Tuning an antibody against a DUF2630 family protein

The target is a DUF2630 family protein from Actinomycetota, or possibly one domain of it. The site is a helical surface where charged side chains mix with exposed hydrophobic ones.

Target sequence: MKTLTDIRRELDEASERRVALWEDLAQGHDASKAAETARLSKQIEELWAEARIAQARARYGPSEEIITRARAEDRLDRESRRWRTAA

Starting antibody Fv: VH: EVQLVESGGDLVKPGGSLKLSCAASGFTISDFYMSWVRQTPDKRLEWVATIFKITGKKYYPDTVKGRFTISRDNAKNTLYLQMSSLKSEDTAMYYCTRSSWFFPDDDDDTDYWGQGTSVTVSS VL: NIMMTQSPSSLAVSAGEKVTMNCKSSQSLYDSSSGKNYLAWYQQKPGQSPKLLIYWNGKKGSGVPDRFTGSGSGTDFTLTISSVQTEDLAVYYCHQSIQWPPTTFGGGTKLEIK

Backbone model:
Amino acid sequence: MKTLTDIRRELDEASERRVALWEDLAQGHDASKAAETARLSKQIEELWAEARIAQARARYGPSEEIITRARAEDRLDRESRRWRTAA
Amino acid sequence: EVQLVESGGDLVKPGGSLKLSCAASGFTISDFYMSWVRQTPDKRLEWVATIFKITGKKYYPDTVKGRFTISRDNAKNTLYLQMSSLKSEDTAMYYCTRSSWFFPDDDDDTDYWGQGTSVTVSS
Amino acid sequence: NIMMTQSPSSLAVSAGEKVTMNCKSSQSLYDSSSGKNYLAWYQQKPGQSPKLLIYWNGKKGSGVPDRFTGSGSGTDFTLTISSVQTEDLAVYYCHQSIQWPPTTFGGGTKLEIK
């Protein structure tokens, strides 16, 4: 699971690259560059969704931690890879 | 503590040149999006320039493009605005900013403004 | 370019009163990739530089009192001060960063305390 810092770096990288491609496309159409901007837009959308999950973890903590403490005698599989953020 | 201190503002004649500086402390300028914003005598705010932190690409509105250049010196932790072919409409208070307008960070307040440096372009 | 229109241009109220001021953009400020409205509010007190109050049309900047709230969406946005304090004397600017170059500021709303 990516950290918020890693997600923000990837957002910045993808966003800066998309802006550069938009500038190039304003000077003339290029199908390869247009396809790459579409790919970057989808990547950015996915990174924002990932950031919302990482922020929820940092703010509220992993909900599995609470369940794990309540069921210390039982070993239950966690439904997702989650970690307690120190943020 | 984050500080931005602008300098280099002066009275210049039309057609002249001027280089503004912004000394940054409390953070590394290459880690953030840095911009210049000016406030004209009628109190309107106008964005003037941004340098992107990863690629270093520079962006300007049409009103200053070709006349102004934003740059940074990472070793000195200093942002610059080189202005040339100055016009009376460039008269303003110039602010150095650290902002994430384009790619905001949901859990951090990264927006800081200096106190400004005054540029007057007059015959 | 996106035009940002603020109203009223000025207003005066007594301390403790509720204040609303409006910002209208010529195009939507909503970005579907992020799910955010790229609308910010700035406060500029006399003799000071602008200070961020609200970003993403509702998220408070660091140290901003609870009495400040941002609302609205799309093209119509409102800054509300629930109980004005004397230190709230300032000009308030809205700002869009969805479309650039350039990013643009509204013309400002001057708030005075009677």

Antibody residues are marked HC (heavy chain) or LC (light chain) and numbered sequentially along each chain; unmarked residues belong to the target. All structures and binding effects here are computed estimates that still need experimental confirmation.

Initially, HC Y33 and the second HC binding loop gather around D12 and E16, while LC S34 and LC W56 rest against W48. Each candidate is compared with the reference, the best design so far.

Does a candidate with HC F52->R, HC D106->Q and LC W100->L gain or lose affinity?

Prediction: It loses a great deal. In the reference, both aromatic rings lie against V19 and HC D106 hydrogen-bonds to Q55. The candidate has no reliable pose, so poorer hydrophobic cover for V19 is only a possible cause.

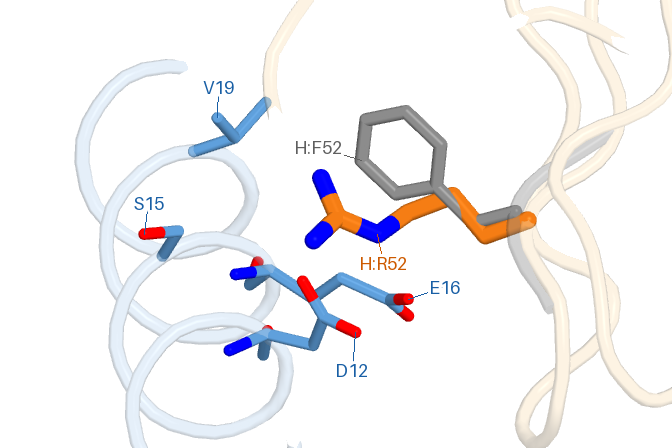
HC F52->R overlaid on the reference pose near E16 and V19, with the old side chain gray, the new one orange and target residues blue. Dashes in these pictures mark polar contacts in a single prediction; the text goes by what most predictions agree on, which may be fewer bonds.

What would you expect HC I54->P, HC D106->N and LC S32->Y to do to binding?

Prediction: Probably weaken it sharply. HC I54 normally touches D12, E13 and E16 and makes a backbone hydrogen bond to E16. Proline lacks a backbone NH and may disrupt this arrangement, though no dependable pose emerges to check.

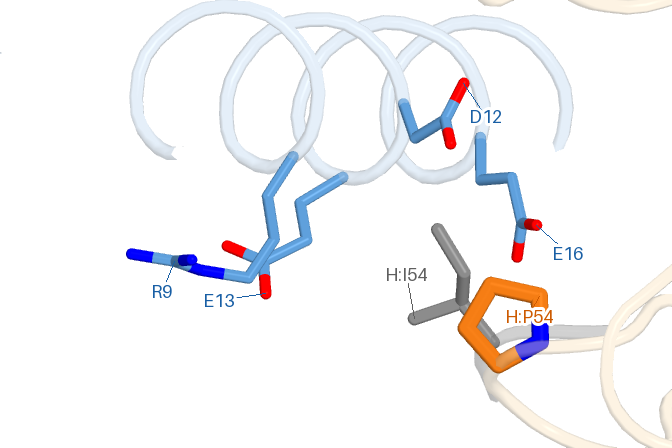
HC I54->P beside D12, E13 and E16.

How would binding shift with HC T55->S, LC S33->E and LC G35->K?

Prediction: It would probably strengthen. HC S55 preserves the hydrogen bonds to E16. Two previously underused positions form salt bridges, LC E33 with R18 and LC K35 with D77, although the lysine also lies against positive R52. The new charge pairs plausibly help, and all three mutations enter the reference.

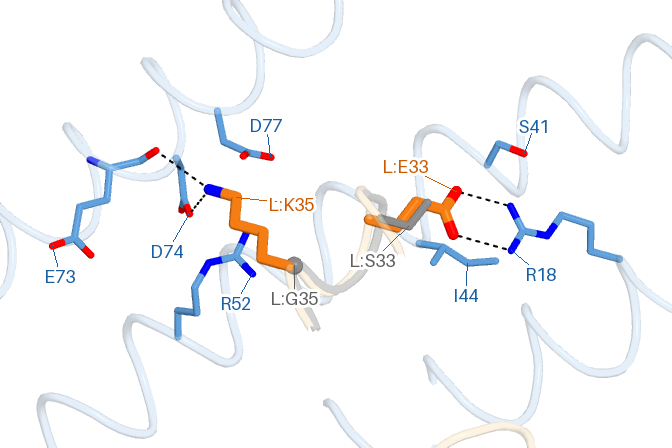
LC S33->E and LC G35->K with R18, R52 and D77.

Is affinity gained or lost with HC S55->E, HC P104->F and LC Y30->E?

Prediction: Much is lost, and the candidate cannot be placed with confidence. In the reference, HC S55 hydrogen-bonds to E16 and the HC P104 backbone to R8, while LC Y30 has no lasting contact. A glutamate facing E16 could be repelled, and replacing proline could reshape its loop.

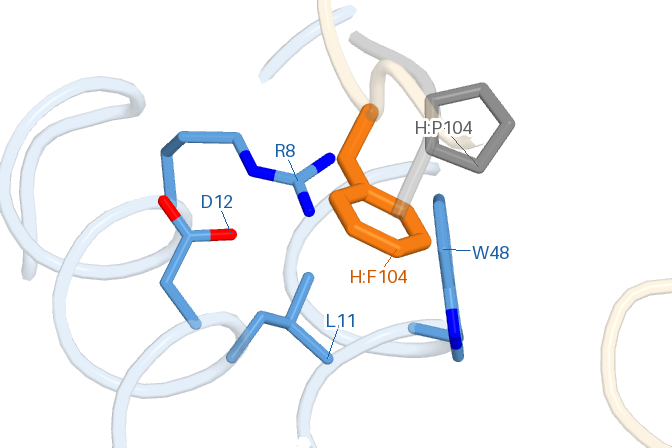
HC P104->F overlaid on the reference pose near R8, L11 and W48.

What, if anything, should HC D105->V, HC D106->Q and LC P102->R do to binding?

Prediction: Probably strengthen it. LC R102 makes a salt bridge to E23 where proline had no steady contact, while HC K57 and HC Y59 give up their polar bonds to E23. The mutated HC positions largely release R8 and Q55, and HC D109 now pairs with R8. No single mutation can be credited, and all three join the reference.

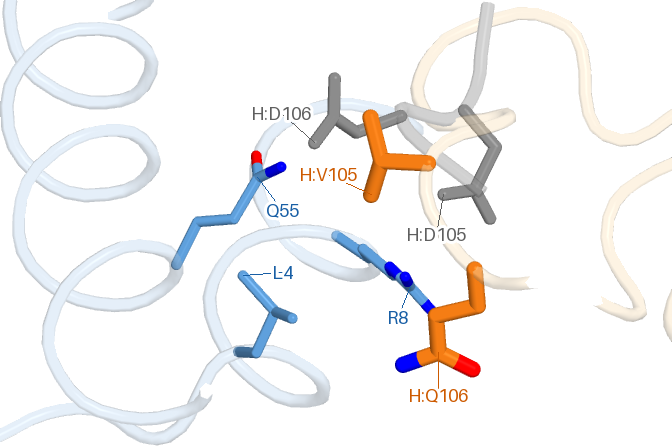
HC D105->V and HC D106->Q near L4, R8 and Q55.

How would binding respond to HC Y59->I, HC F103->K and LC S34->D?

Prediction: It would likely weaken. HC F103 lies against R8, L11 and W48, but lysine keeps only W48. HC I59 loses V19, LC D34 loses a backbone hydrogen bond to R52, and the HC D109 bridge disappears. These losses may add up.

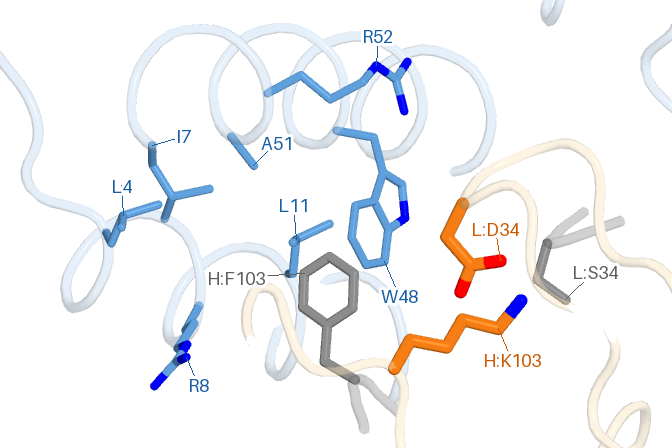
HC F103->K and LC S34->D among R8, L11, W48 and R52.

Do HC D109->Q, LC E33->N and LC Y38->P raise or lower affinity?

Prediction: Neither, so the reference stays. The salt bridges to R8 and R18 go, along with LC Y38's faint touch on W48. LC N33 instead hydrogen-bonds to R18 and the S41 backbone, and LC K36 meets W48, which may compensate.

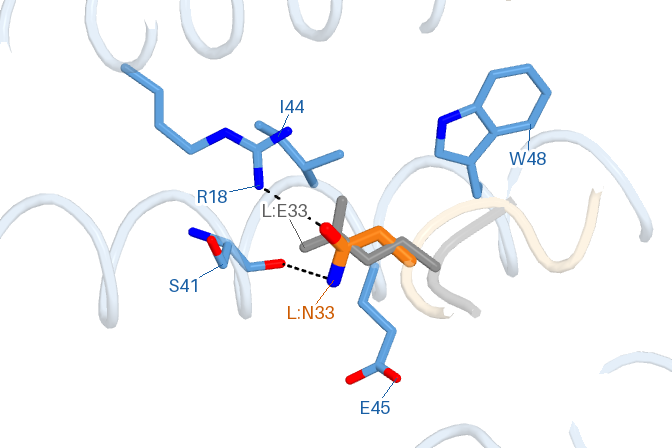
LC E33->N beside R18, S41 and E45.

What effect would you expect from HC F52->M, HC F103->L and LC W56->F?

Prediction: Probably little. Methionine still covers E16 and V19, and leucine still reaches L11 and W48, suggesting that neither position strictly needs a ring. LC F56 lets go of W48, but LC K36 picks up contact there.

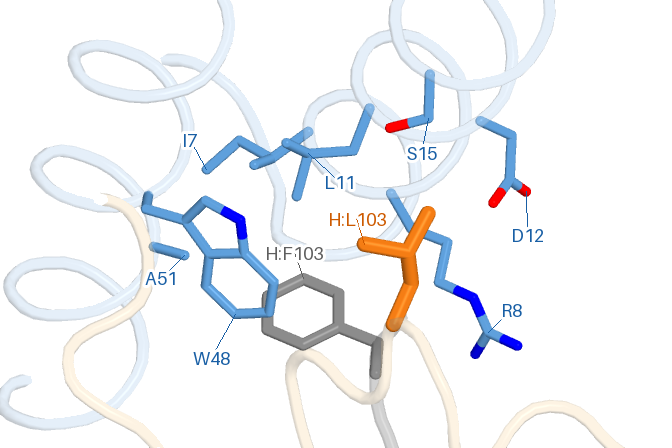
HC F103->L among L11, D12 and W48.

How would binding shift if the antibody took on HC F103->E, LC Y38->R and LC G58->S?

Prediction: It would probably not shift. Both LC positions remain marginal to the interface, while glutamate gives up most of HC F103's packing. The contacts do not explain this tolerance, which cautions against blaming the earlier lysine candidate on lost packing here alone.

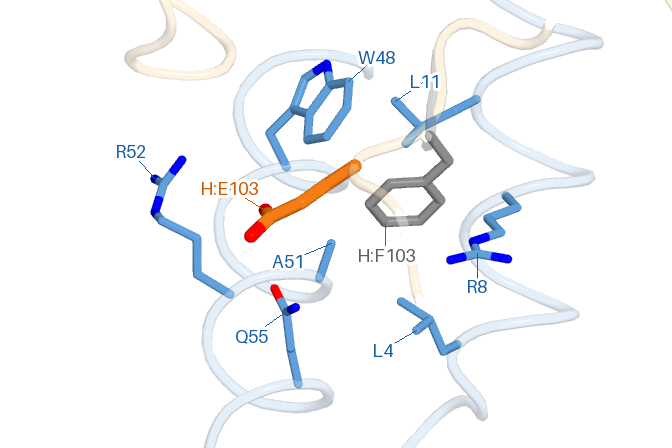
HC F103->E near R8, L11 and W48.

Does affinity rise or fall with LC S34->G, LC Y38->L and LC R102->Q?

Prediction: It stays about level. Glycine keeps the backbone hydrogen bond to R52 but stops packing against W48, and leucine makes no lasting contact. Glutamine drops the E23 salt bridge, so that pair seems dispensable in this setting.

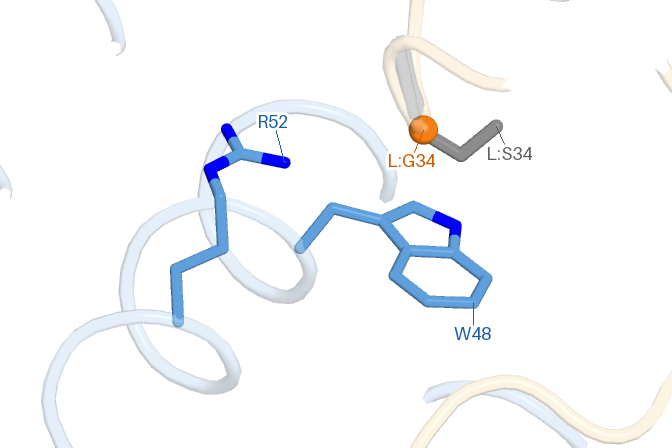
LC S34->G beside W48 and R52.

What would HC F52->Y, HC I54->V and HC F102->D do to binding strength?

Prediction: Probably reduce it greatly. Tyrosine keeps E16 and V19, but valine loses D12 and aspartate loses S15. HC K53's backbone bond to E16 and LC W56's contact with W48 also vanish. A disturbed fit around D12 and E16, or extra negative charge nearby, may be responsible.

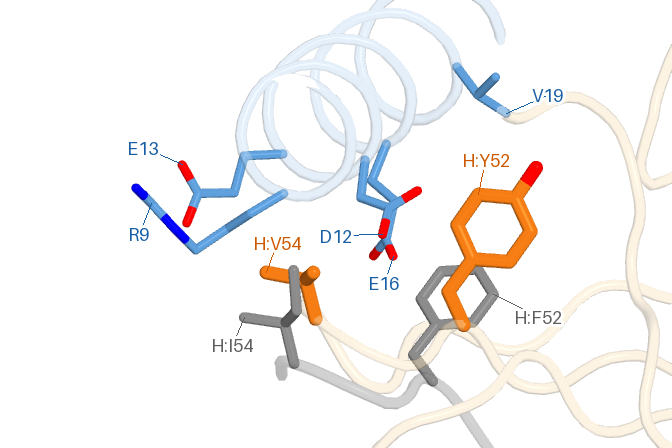
HC I54->V and HC F52->Y with D12, E13, E16 and V19.

How would binding change with HC I54->H, HC F102->K and HC F103->Y?

Prediction: It would probably hold steady. Histidine retains isoleucine's contacts, and tyrosine retains HC F103's while adding D12. That may be enough, even though lysine trades S15 for a place near positive R18 and HC K53 loses its backbone bond to E16.

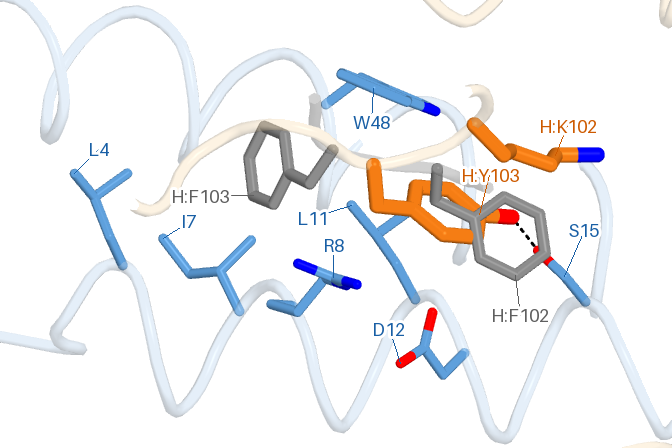
HC F103->Y and HC F102->K near R8, L11, D12, S15 and W48.

Would HC F52->K, HC I54->Y and HC F103->L gain or cost affinity?

Prediction: They would cost a lot, leaving no trustworthy pose. Since HC L103 is tolerated in an earlier candidate, suspicion falls on the other two, particularly a charge replacing the ring against V19.

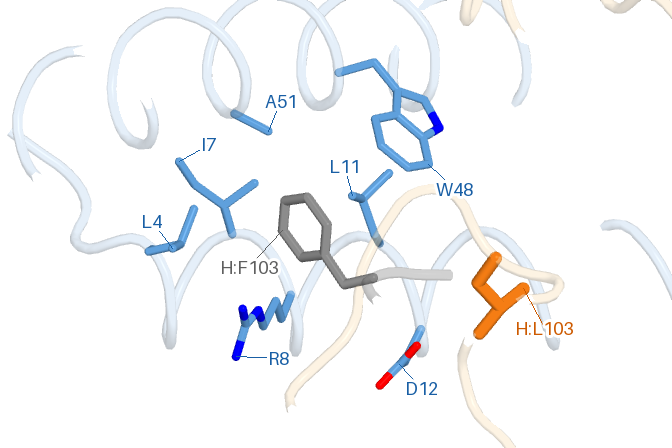
HC F103->L overlaid on the reference pose near R8, L11 and W48.

What do you expect from HC F102->G, LC E33->L and LC W100->F?

Prediction: Probably no real change. Glycine gives up S15, leucine loses the R18 bridge but lies along S41, I44 and E45, and LC F100 grazes V19 as tryptophan does. New contacts from HC W101 to E16 and V19 may offset the losses.

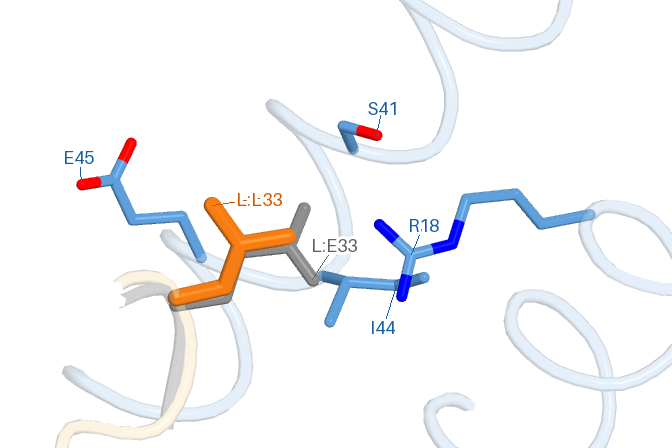
LC E33->L beside R18, S41, I44 and E45.

Where would HC Y33->D, HC F52->Y and HC K53->T take binding?

Prediction: It would likely weaken severely, and no convincing pose emerges. The mutations remove the tyrosine that hydrogen-bonds to E16 and the lysine that pairs with D12. Adding aspartate beside those acids plausibly makes matters worse, and HC Y52 may also contribute.

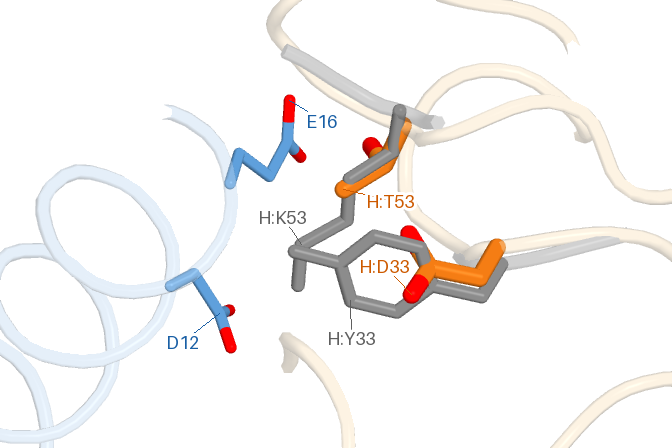
HC K53->T and HC Y33->D overlaid on the reference pose near D12 and E16.

Is there a gain or a loss with HC F102->G, LC K35->R and LC Y38->R?

Prediction: Neither. LC R35 stays against R52 and adds a salt bridge to D74, while LC R38 only brushes W48. The new bridge may balance the loss of S15 packing and of LC S34's backbone bond to R52.

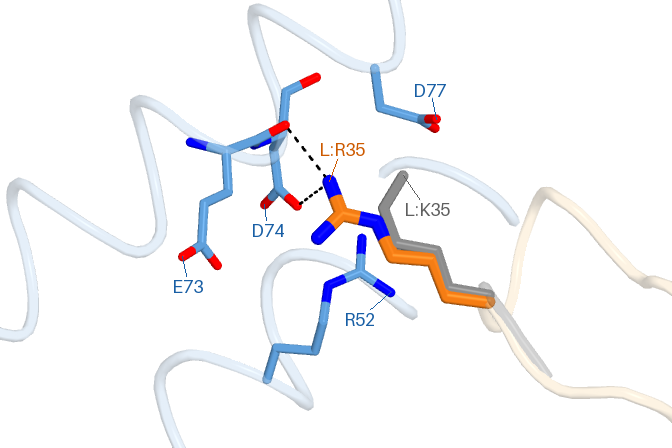
LC K35->R with R52, D74 and D77.

The best design overall carries HC T55->S, HC D105->V, HC D106->Q, LC S33->E, LC G35->K and LC P102->R. It is predicted to bind far better than the start, with a confidently modelled interface.

Final sequence: VH: EVQLVESGGDLVKPGGSLKLSCAASGFTISDFYMSWVRQTPDKRLEWVATIFKISGKKYYPDTVKGRFTISRDNAKNTLYLQMSSLKSEDTAMYYCTRSSWFFPVQDDDTDYWGQGTSVTVSS VL: NIMMTQSPSSLAVSAGEKVTMNCKSSQSLYDSESKKNYLAWYQQKPGQSPKLLIYWNGKKGSGVPDRFTGSGSGTDFTLTISSVQTEDLAVYYCHQSIQWPRTTFGGGTKLEIK

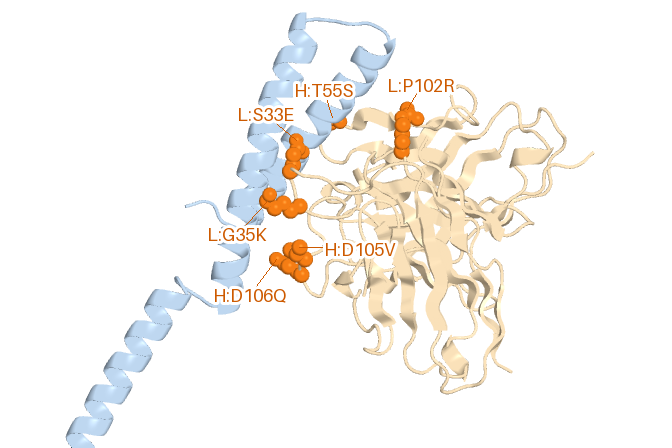
The final complex, with the target pale blue, the antibody pale orange and mutated side chains as orange spheres.

The predictions favor, above all, a close fit around D12, E16 and V19. That means a hydrogen-bonding ring at HC 33, a hydrophobic side chain such as phenylalanine or methionine at HC 52, and lysine at HC 53. Isoleucine or histidine suits HC 54, and a small hydroxyl side chain suits HC 55. Because mutations always come in groups, these preferences are inferences.

Around that core, the predictions favor packing against W48 and complementary charges, with acids at HC 109 and LC 33 facing R8 and R18, and arginine at LC 102 facing E23. Each of those bridges can be lost in some combination at little predicted cost, and HC 102 and HC 103 accept several replacements. What the predictions discourage is positive charge or tyrosine at HC 52, proline at HC 54, and new acids at HC 33, HC 55 or HC 102, near the target's own acidic patch.